# Reading the interface between a minibinder and a GAF domain protein

Our target is a bacterial GAF domain-containing protein, possibly just one domain of it: MVAQEKQYIKTFKDVCKKINSSLDIGNVLKAITENTVNILNVKGCTIFLLDRAGKKLIVGSSCGLSENYVKKGPVDSEKSIVSTLSGEWVMISDIENDNRIQYRDEAKEEGIASILSVPMSVKGTIIGVLRIYISDSRTFSDVENEFISVLAEIGSIGIENARIYDHLKTEHEKLIHDVNRWFEFGVSHGK

Our starting point is a helical minibinder of 85 residues: SDDGDDSIERRLLRFAMSVLKALYQQTYNLIIAQNGGNDIGDDELERRFRRFFAQNVSPPLRRVMNRLIDRLSEGDPEALEILFS

Modelled complex:
Amino acid sequence: MVAQEKQYIKTFKDVCKKINSSLDIGNVLKAITENTVNILNVKGCTIFLLDRAGKKLIVGSSCGLSENYVKKGPVDSEKSIVSTLSGEWVMISDIENDNRIQYRDEAKEEGIASILSVPMSVKGTIIGVLRIYISDSRTFSDVENEFISVLAEIGSIGIENARIYDHLKTEHEKLIHDVNRWFEFGVSHGK
Amino acid sequence: SDDGDDSIERRLLRFAMSVLKALYQQTYNLIIAQNGGNDIGDDELERRFRRFFAQNVSPPLRRVMNRLIDRLSEGDPEALEILFS
Repeated sequence: MVAQEKQYIKTFKDVCKKINSSLDIGNVLKAITENTVNILNVKGCTIFLLDRAGKKLIVGSSCGLSENYVKKGPVDSEKSIVSTLSGEWVMISDIENDNRIQYRDEAKEEGIASILSVPMSVKGTIIGVLRIYISDSRTFSDVENEFISVLAEIGSIGIENARIYDHLKTEHEKLIHDVNRWFEFGVSHGK
Repeated sequence: SDDGDDSIERRLLRFAMSVLKALYQQTYNLIIAQNGGNDIGDDELERRFRRFFAQNVSPPLRRVMNRLIDRLSEGDPEALEILFS
């Protein structure tokens, strides 16, 4: 058991070491939105990210929706989004008869009939919203909901990793800049 | 080989495992960056992966990860294909 586990872990680590790429947050989020659309056969998927102040949502990635609809306006005050930012899964199964939607006419024009909003969180802190747009009045099975939950979590961890990576890179670049300035000053003034 | 392999549940699980591979790759890159860009020994890398996932993974994702580990332990060709593709 232990020897077999160590072999599989070694194999996995060897695969990870062979892949030498810088994963930016945009590519991770794009993979999630595109594959959500294709696998669930839904109209569209958007990931919204909270800004650093935790007040405004920006679009991190979107698939299957027109640029006009994606840029329709801020969603921060929409009741369904406000509820999702408090940790609630919100299913608007019929946008025509649900008062939690803010941009009903725009959604109708886009061909959207129902919307599922899922919180994205890391260690209990909400960092964004995964939103799935459906062209009919649909519900998801327990298996599909578990899948959606897993995607939201993978996306959340990816966002946090990317933020940690960017922070670490920025501190490293700042340190190199400070060392270079010190070296240039030293060379210029003396030894 | 009728097929639970082609059920919607199986396709969803295969996709989740594929995206999880990308997350592992990102996590590996983060661990290396935290180590100053230098490679680390296999045992230390394993400890950091285990710590990262113990601290960050909720029960639903842990169940998916455990199913992947079980399939790899059983020599499942699909799980190996996902890992080595």

The site is almost entirely helical. The binder's first helix runs past the target's Ile39, Phe147 and Ile154 toward Asn161 and Tyr165. Its other helices reach a stretch of the target that includes Tyr8, Phe12 and Lys13, and an acidic edge formed by Glu146 and Glu153.

All structures and binding effects here are computed, and none is measured. Each round makes one or more changes to the best binder so far, which we call the template.

## Along the first helix and its neighbors

Round 1 changes alanine 16 to leucine and leucine 30 to valine in the first helix, and aspartate 42 to arginine in the second. The variant is less likely to bind, by the model. In the template, binder Leu30 rests against the target's Asn161, Ile164 and Tyr165, while the other two positions only graze the surface. A shorter valine might not span that patch, but the variant cannot be placed reliably, so the cause stays open.

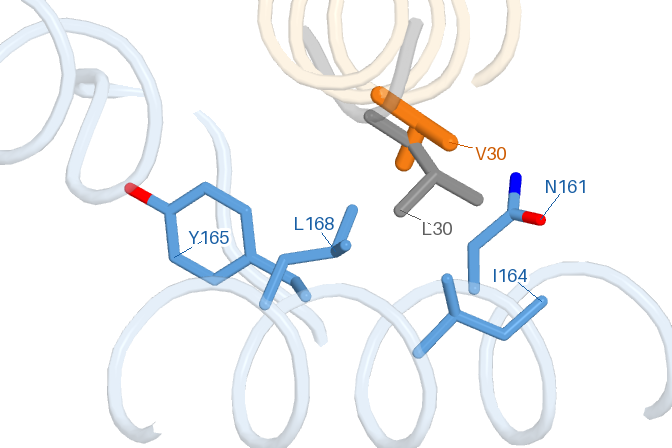
Leucine 30 to valine, with the old side chain gray, the new one orange, and target Asn161, Ile164, Tyr165 and Leu168 blue. Throughout, dashed lines are the polar contacts of just the one model drawn; only those that persist from model to model count as bonds in the text.

Round 2 changes leucine 12 to phenylalanine and glutamine 26 to tryptophan in the first helix, and leucine 61 to arginine in the third. Together they are predicted to impair binding. The two leucines cover hydrophobic target residues, including Phe147 and Ile154, and the glutamine hydrogen bonds to the backbone of target Gly158. Extra bulk or a poorly accommodated charge could spoil these contacts, though we have no trustworthy complex to check.

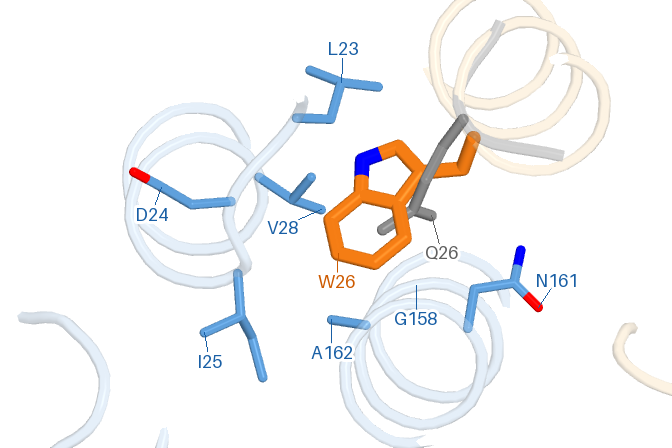
Glutamine 26 to tryptophan, laid onto the earlier pose, near target Leu23, Val28, Gly158 and Asn161.

Round 3 changes leucine 45 to arginine in the second helix, and this is computed to be unfavorable. The leucine lies against target Lys13. Arginine would bring a positive charge near that lysine, so repulsion is plausible, but again no dependable bound structure emerges. The starting design remains our template.

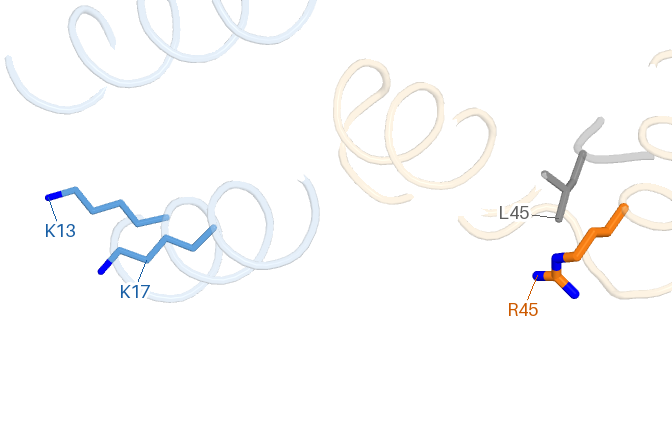
Leucine 45 to arginine, with target Lys13 and Lys17.

## Around the target's Phe12

In round 4 we have tyrosine 24 to leucine, in the first helix. The variant is expected to be a stronger binder and becomes the template. Both side chains meet target Phe12, so the differences lie elsewhere. Binder Val19, Ala22 and Gln25 gain contacts with target Asn35, Val28 and Cys16, respectively, while the losses include a salt bridge to target Glu5. Perhaps the smaller leucine lets the helix settle more comfortably.

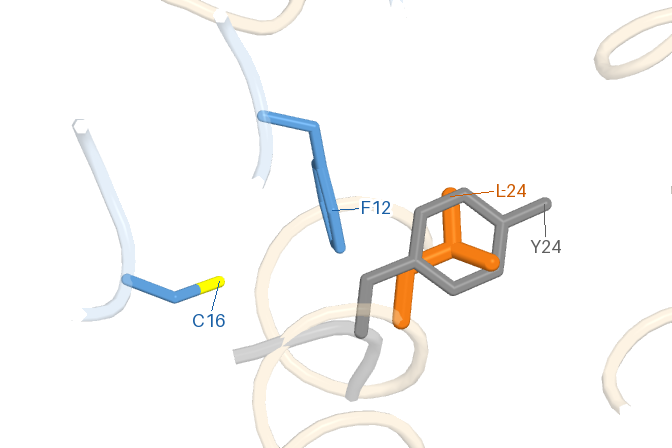
Tyrosine 24 to leucine, with target Phe12 and Cys16.

Round 5 pairs tyrosine 28 to phenylalanine, in the first helix, with isoleucine 69 to methionine, in the third. The pair is predicted to be harmless but brings no gain, so the template stays. Without its hydroxyl, the ring still meets target Lys13 and Cys16, and trades Phe12 for Lys17. The methionine gives up only a marginal contact with target Tyr8.

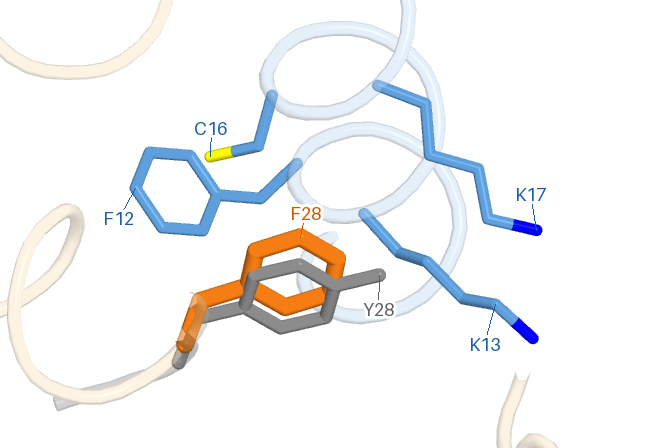
Tyrosine 28 to phenylalanine, with target Phe12, Lys13, Cys16 and Lys17.

## The patch at the target's Asn35, Ile39 and Phe147

Round 6 changes phenylalanine 15 to serine in the first helix, and valine 57 to alanine in the loop before the third. By the model, this variant is far more likely to bind, and both changes go forward. The phenylalanine lies against target Asn35, Ile39, Phe147 and Leu151. Serine keeps Ile39 and Phe147 and offers Asn35 a hydrogen bond, while nearby binder Leu12 picks up target Ile39 and Val143.

A small polar side chain may suit the amide of Asn35 better than a bulky ring does. But the loop changes too, leaving target Ile157 and just brushing Glu153, so we cannot divide the credit.

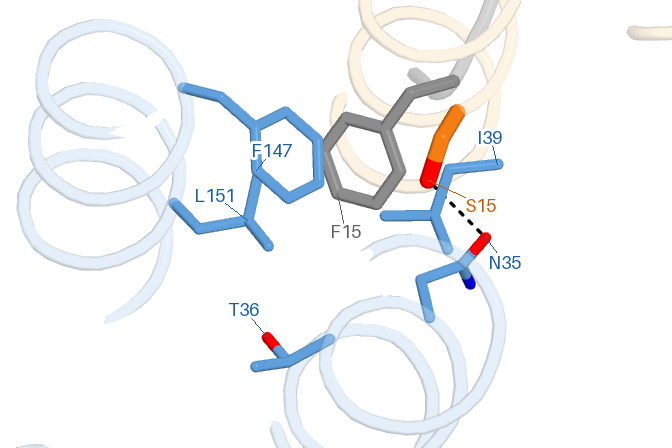
Phenylalanine 15 to serine, with target Asn35, Thr36, Ile39, Phe147 and Leu151.

Round 7 changes leucine 12 to glutamate in the first helix, aspartate 43 to glycine in the second, and alanine 57 to glycine in the loop. We expect a far weaker binder from this prediction, and keep the template. Binder Leu12 nestles among target Ile39, Val143, Glu144 and Phe147. Glutamate retains only a faint contact with Ile39, and the binder shifts on the target. A negative charge in a greasy patch beside Glu144 is a likely culprit, although the glycines, which replace residues with little contact, could also loosen the backbone.

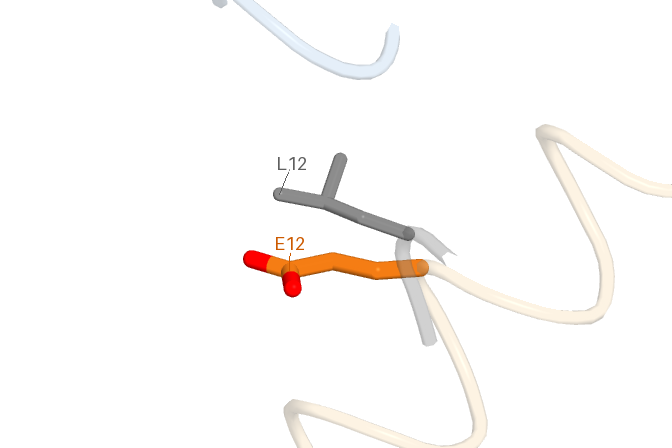
Leucine 12 to glutamate, with the old binder laid onto the new pose and no target residues drawn.

## The acidic edge

Round 8 changes alanine 57 to threonine alone, and is computed to be neutral. Alanine skims target Glu153, and threonine skims both Glu153 and Ile157. Neither engages the surface much, which may explain the tolerance. Alanine stays.

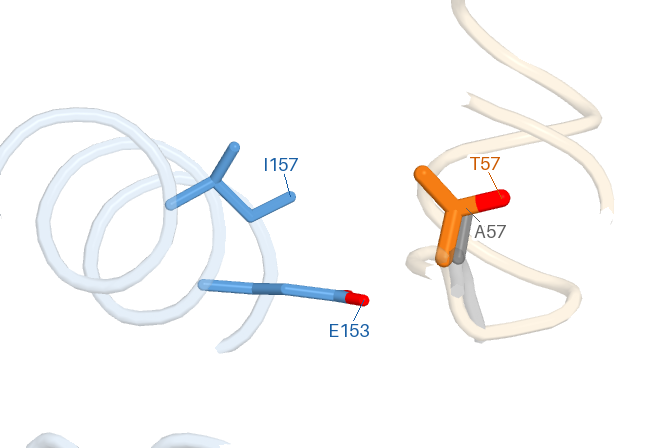
Alanine 57 to threonine, with target Glu153 and Ile157.

Round 9 changes arginine 63 to asparagine in the third helix. Predicted binding is about the same, and the template keeps its arginine. Notice that a salt bridge to target Glu146 disappears and nothing replaces it. Such pairs often contribute little at the rim of an interface, where water competes for both charges.

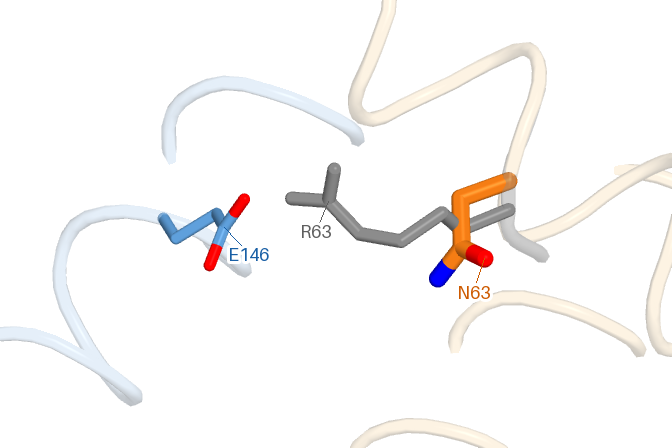
Arginine 63 to asparagine, with target Glu146.

## The middle of the site and its flanks

Round 10 changes leucine 20 to glycine in the first helix, with arginine 71 to glycine and serine 73 to tyrosine in the third. The combination is predicted to improve binding and becomes the template. Where the serine only grazes target Tyr8, the tyrosine leans on target Ile9, giving that hydrophobic side chain a ring for cover. Binder Gly71 comes just within reach of Tyr8, whereas the arginine has no consistent partner, and position 20 stays at the fringe of target Ile154. Elsewhere, binder Leu61 gains target Val150. This round alone cannot tell us which change matters.

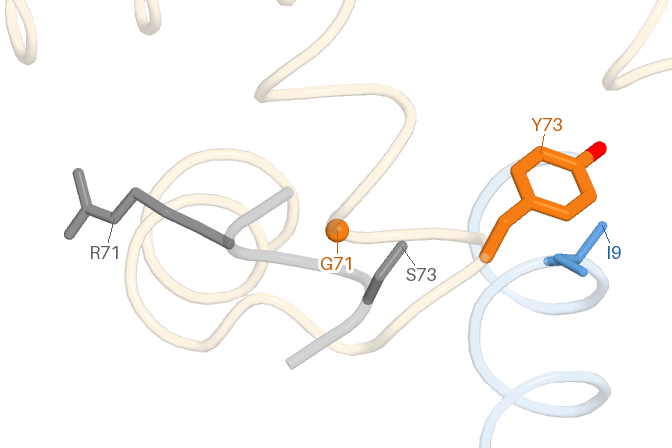
Serine 73 to tyrosine and arginine 71 to glycine, with target Ile9 and the old binder laid onto the new pose.

Round 11 changes valine 19 to isoleucine, phenylalanine 49 to proline and arginine 63 to glutamate, in the first, second and third helices. The set is predicted to be harmful and is dropped. Isoleucine keeps the valine's target neighbors, Ala31, Ile32, Asn35, Leu151 and Ile154. Proline loses the ring's contact with target Phe12 and may distort its own helix. Glutamate loses a faint contact with target Glu146, whose charge it shares. Any of these changes could contribute.

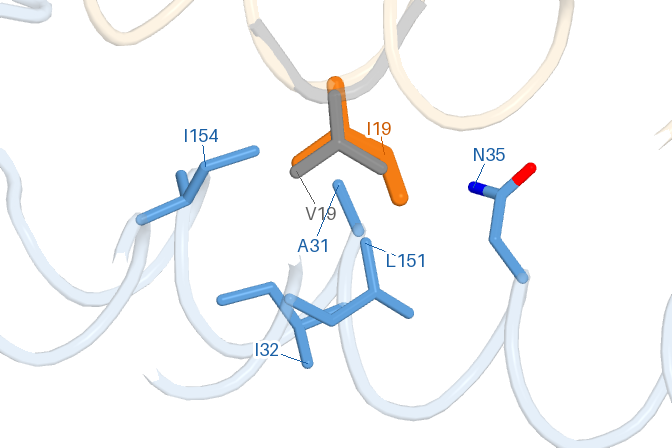
Valine 19 to isoleucine, with target Ala31, Ile32, Asn35, Leu151 and Ile154.

Round 12 changes leucine 23 to phenylalanine and alanine 33 to leucine, both in the first helix. The model finds this variant about as likely to bind as the template, which stays. Phenylalanine meets the same target residues, Ile154 and Ile157, and the new leucine extends beyond target Tyr165 to Leu168 and Lys169. However, binder Thr27 loses its hydrogen bond to target Asn161, and binder Phe49 leaves target Phe12. Gains and losses may simply cancel.

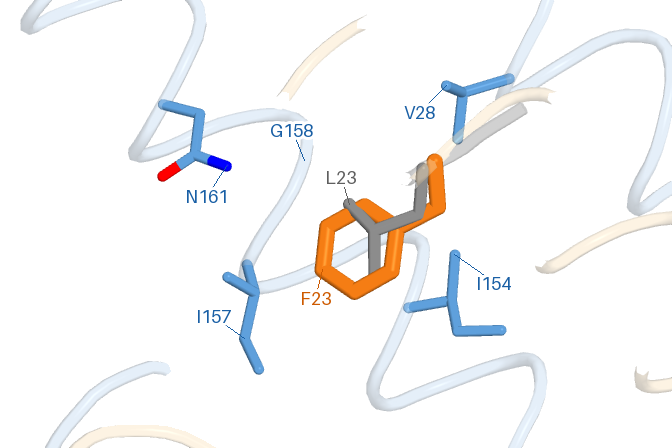
Leucine 23 to phenylalanine, with target Val28, Ile154, Ile157, Gly158 and Asn161.

Round 13 takes glutamine 34 to leucine, at the end of the first helix. The change is predicted to be harmless, with no advantage to carry forward. Either side chain lies against target Leu168, so a more hydrophobic partner seems to add little here.

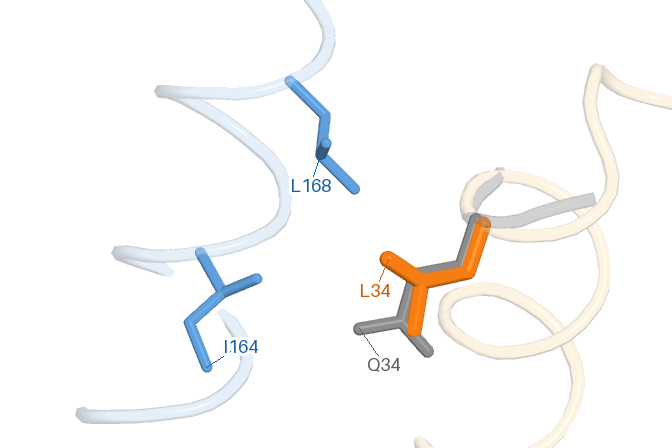
Glutamine 34 to leucine, with target Ile164 and Leu168.

Round 14 changes arginine 11 to alanine and valine 19 to leucine in the first helix, and leucine 61 to proline in the third. This is computed to be unfavorable, so the template holds. Position 11 is peripheral either way. Positions 19 and 61 both lose target Ile154, position 19 also loses target Asn35, and the hydrogen bond from binder Ser15 disappears. Leucine may fit the valine's pocket poorly, and proline may cover less surface, but their effects are not separated.

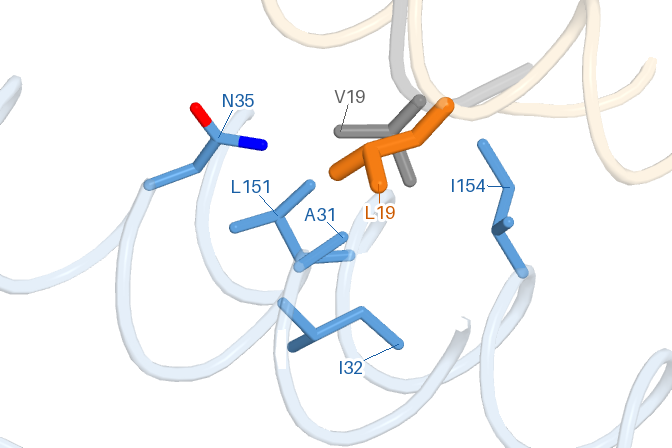
Valine 19 to leucine, with target Ala31, Ile32, Asn35, Leu151 and Ile154.

Round 15 changes glutamate 74 to glutamine in the third helix. The computed effect is neutral, and glutamate stays. Removing a negative charge near target Glu5 might sound useful, but both side chains hardly reach it, so there is probably little repulsion to relieve.

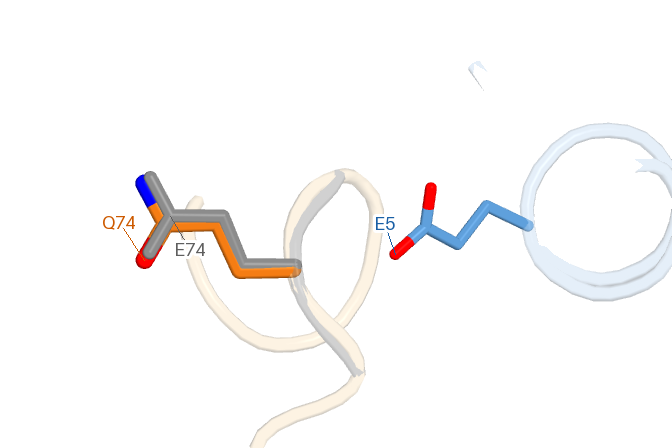
Glutamate 74 to glutamine, with target Glu5.

Round 16 changes glycine 20 to leucine, restoring the starting residue in the first helix. The result is expected to be a weaker binder, so glycine stays. This isolates one change from round 10 and supports a contribution from it, even though glycine usually destabilizes helices. Direct contacts do not explain why, since both residues only brush target Ile154. With leucine, binder Gln25 and Tyr28 lose target Phe12, which suggests an indirect effect on how the helix sits.

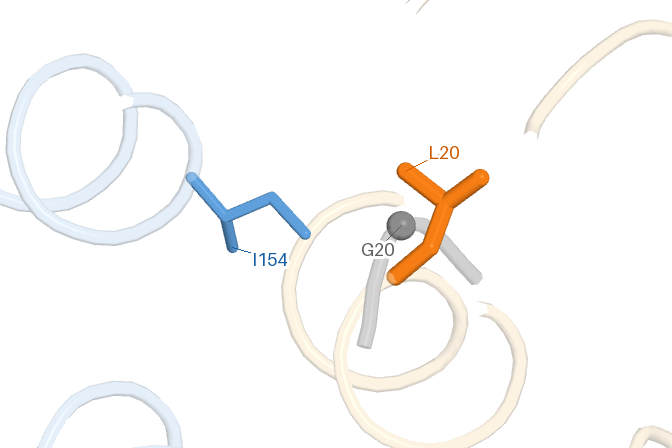
Glycine 20 to leucine, with target Ile154.

## Toward the target's Ile164 and Tyr165

Round 17 changes leucine 24 to isoleucine and leucine 30 to valine in the first helix, and arginine 63 to lysine in the third. These changes are predicted to impair binding and are not kept. Isoleucine still meets target Phe12, and lysine gives up only a slight contact with target Glu146. Valine keeps target Asn161 but loses Ile164 and Tyr165. Its shorter reach is a reasonable explanation that also fits round 1, though it is never tested alone.

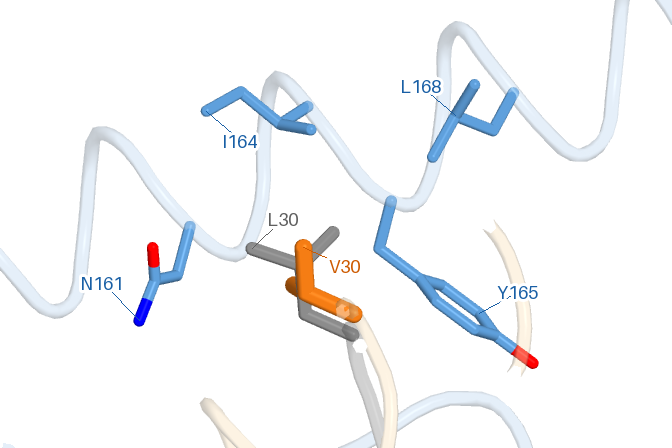
Leucine 30 to valine, with target Asn161, Ile164, Tyr165 and Leu168.

## The whole interface

The best design is the template from round 10: SDDGDDSIERRLLRSAMSVGKALLQQTYNLIIAQNGGNDIGDDELERRFRRFFAQNASPPLRRVMNRLIDGLYEGDPEALEILFS

It carries phenylalanine 15 to serine, leucine 20 to glycine, tyrosine 24 to leucine, valine 57 to alanine, arginine 71 to glycine and serine 73 to tyrosine. Its interface is modelled with confidence, and it is expected to be a far stronger binder than the start.

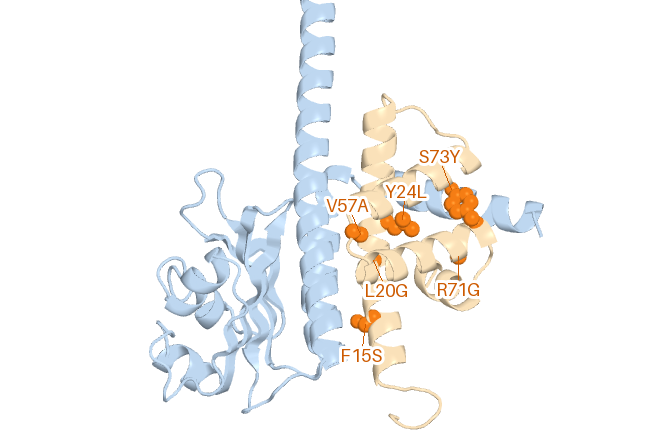
The final complex, with the target pale blue, the binder pale orange, and side chains that differ from the start as orange spheres.

So what does this target want? The predictions favor a first helix with hydrophobic side chains of the right size. Binder Leu12 covers target Ile39 and Phe147, binder Val19 sits between target Ile32 and Ile154, binder Leu24 meets target Phe12, and binder Leu30 reaches target Ile164 and Tyr165. Smaller can be better, with leucine preferred to tyrosine at 24 and glycine to leucine at 20.

The favored design also supplies polar partners: Ser15 for target Asn35, Gln26 and Thr27 for target Asn161, and Ser58 for target Glu153. On the flank, the binder's aromatic Phe49 and Tyr73 cover target Phe12 and Ile9. Several of these choices rest on modelled contacts or grouped changes, while binder positions 34, 57, 63 and 74 each tolerate the substitution tried alone.

The predictions argue against arginine at binder position 45, beside target Lys13. Less certainly, because the changes come in groups, they discourage charge at 12 or 61, a bulky ring at 26, leucine at 19, valine at 30, and proline at 49 or 61.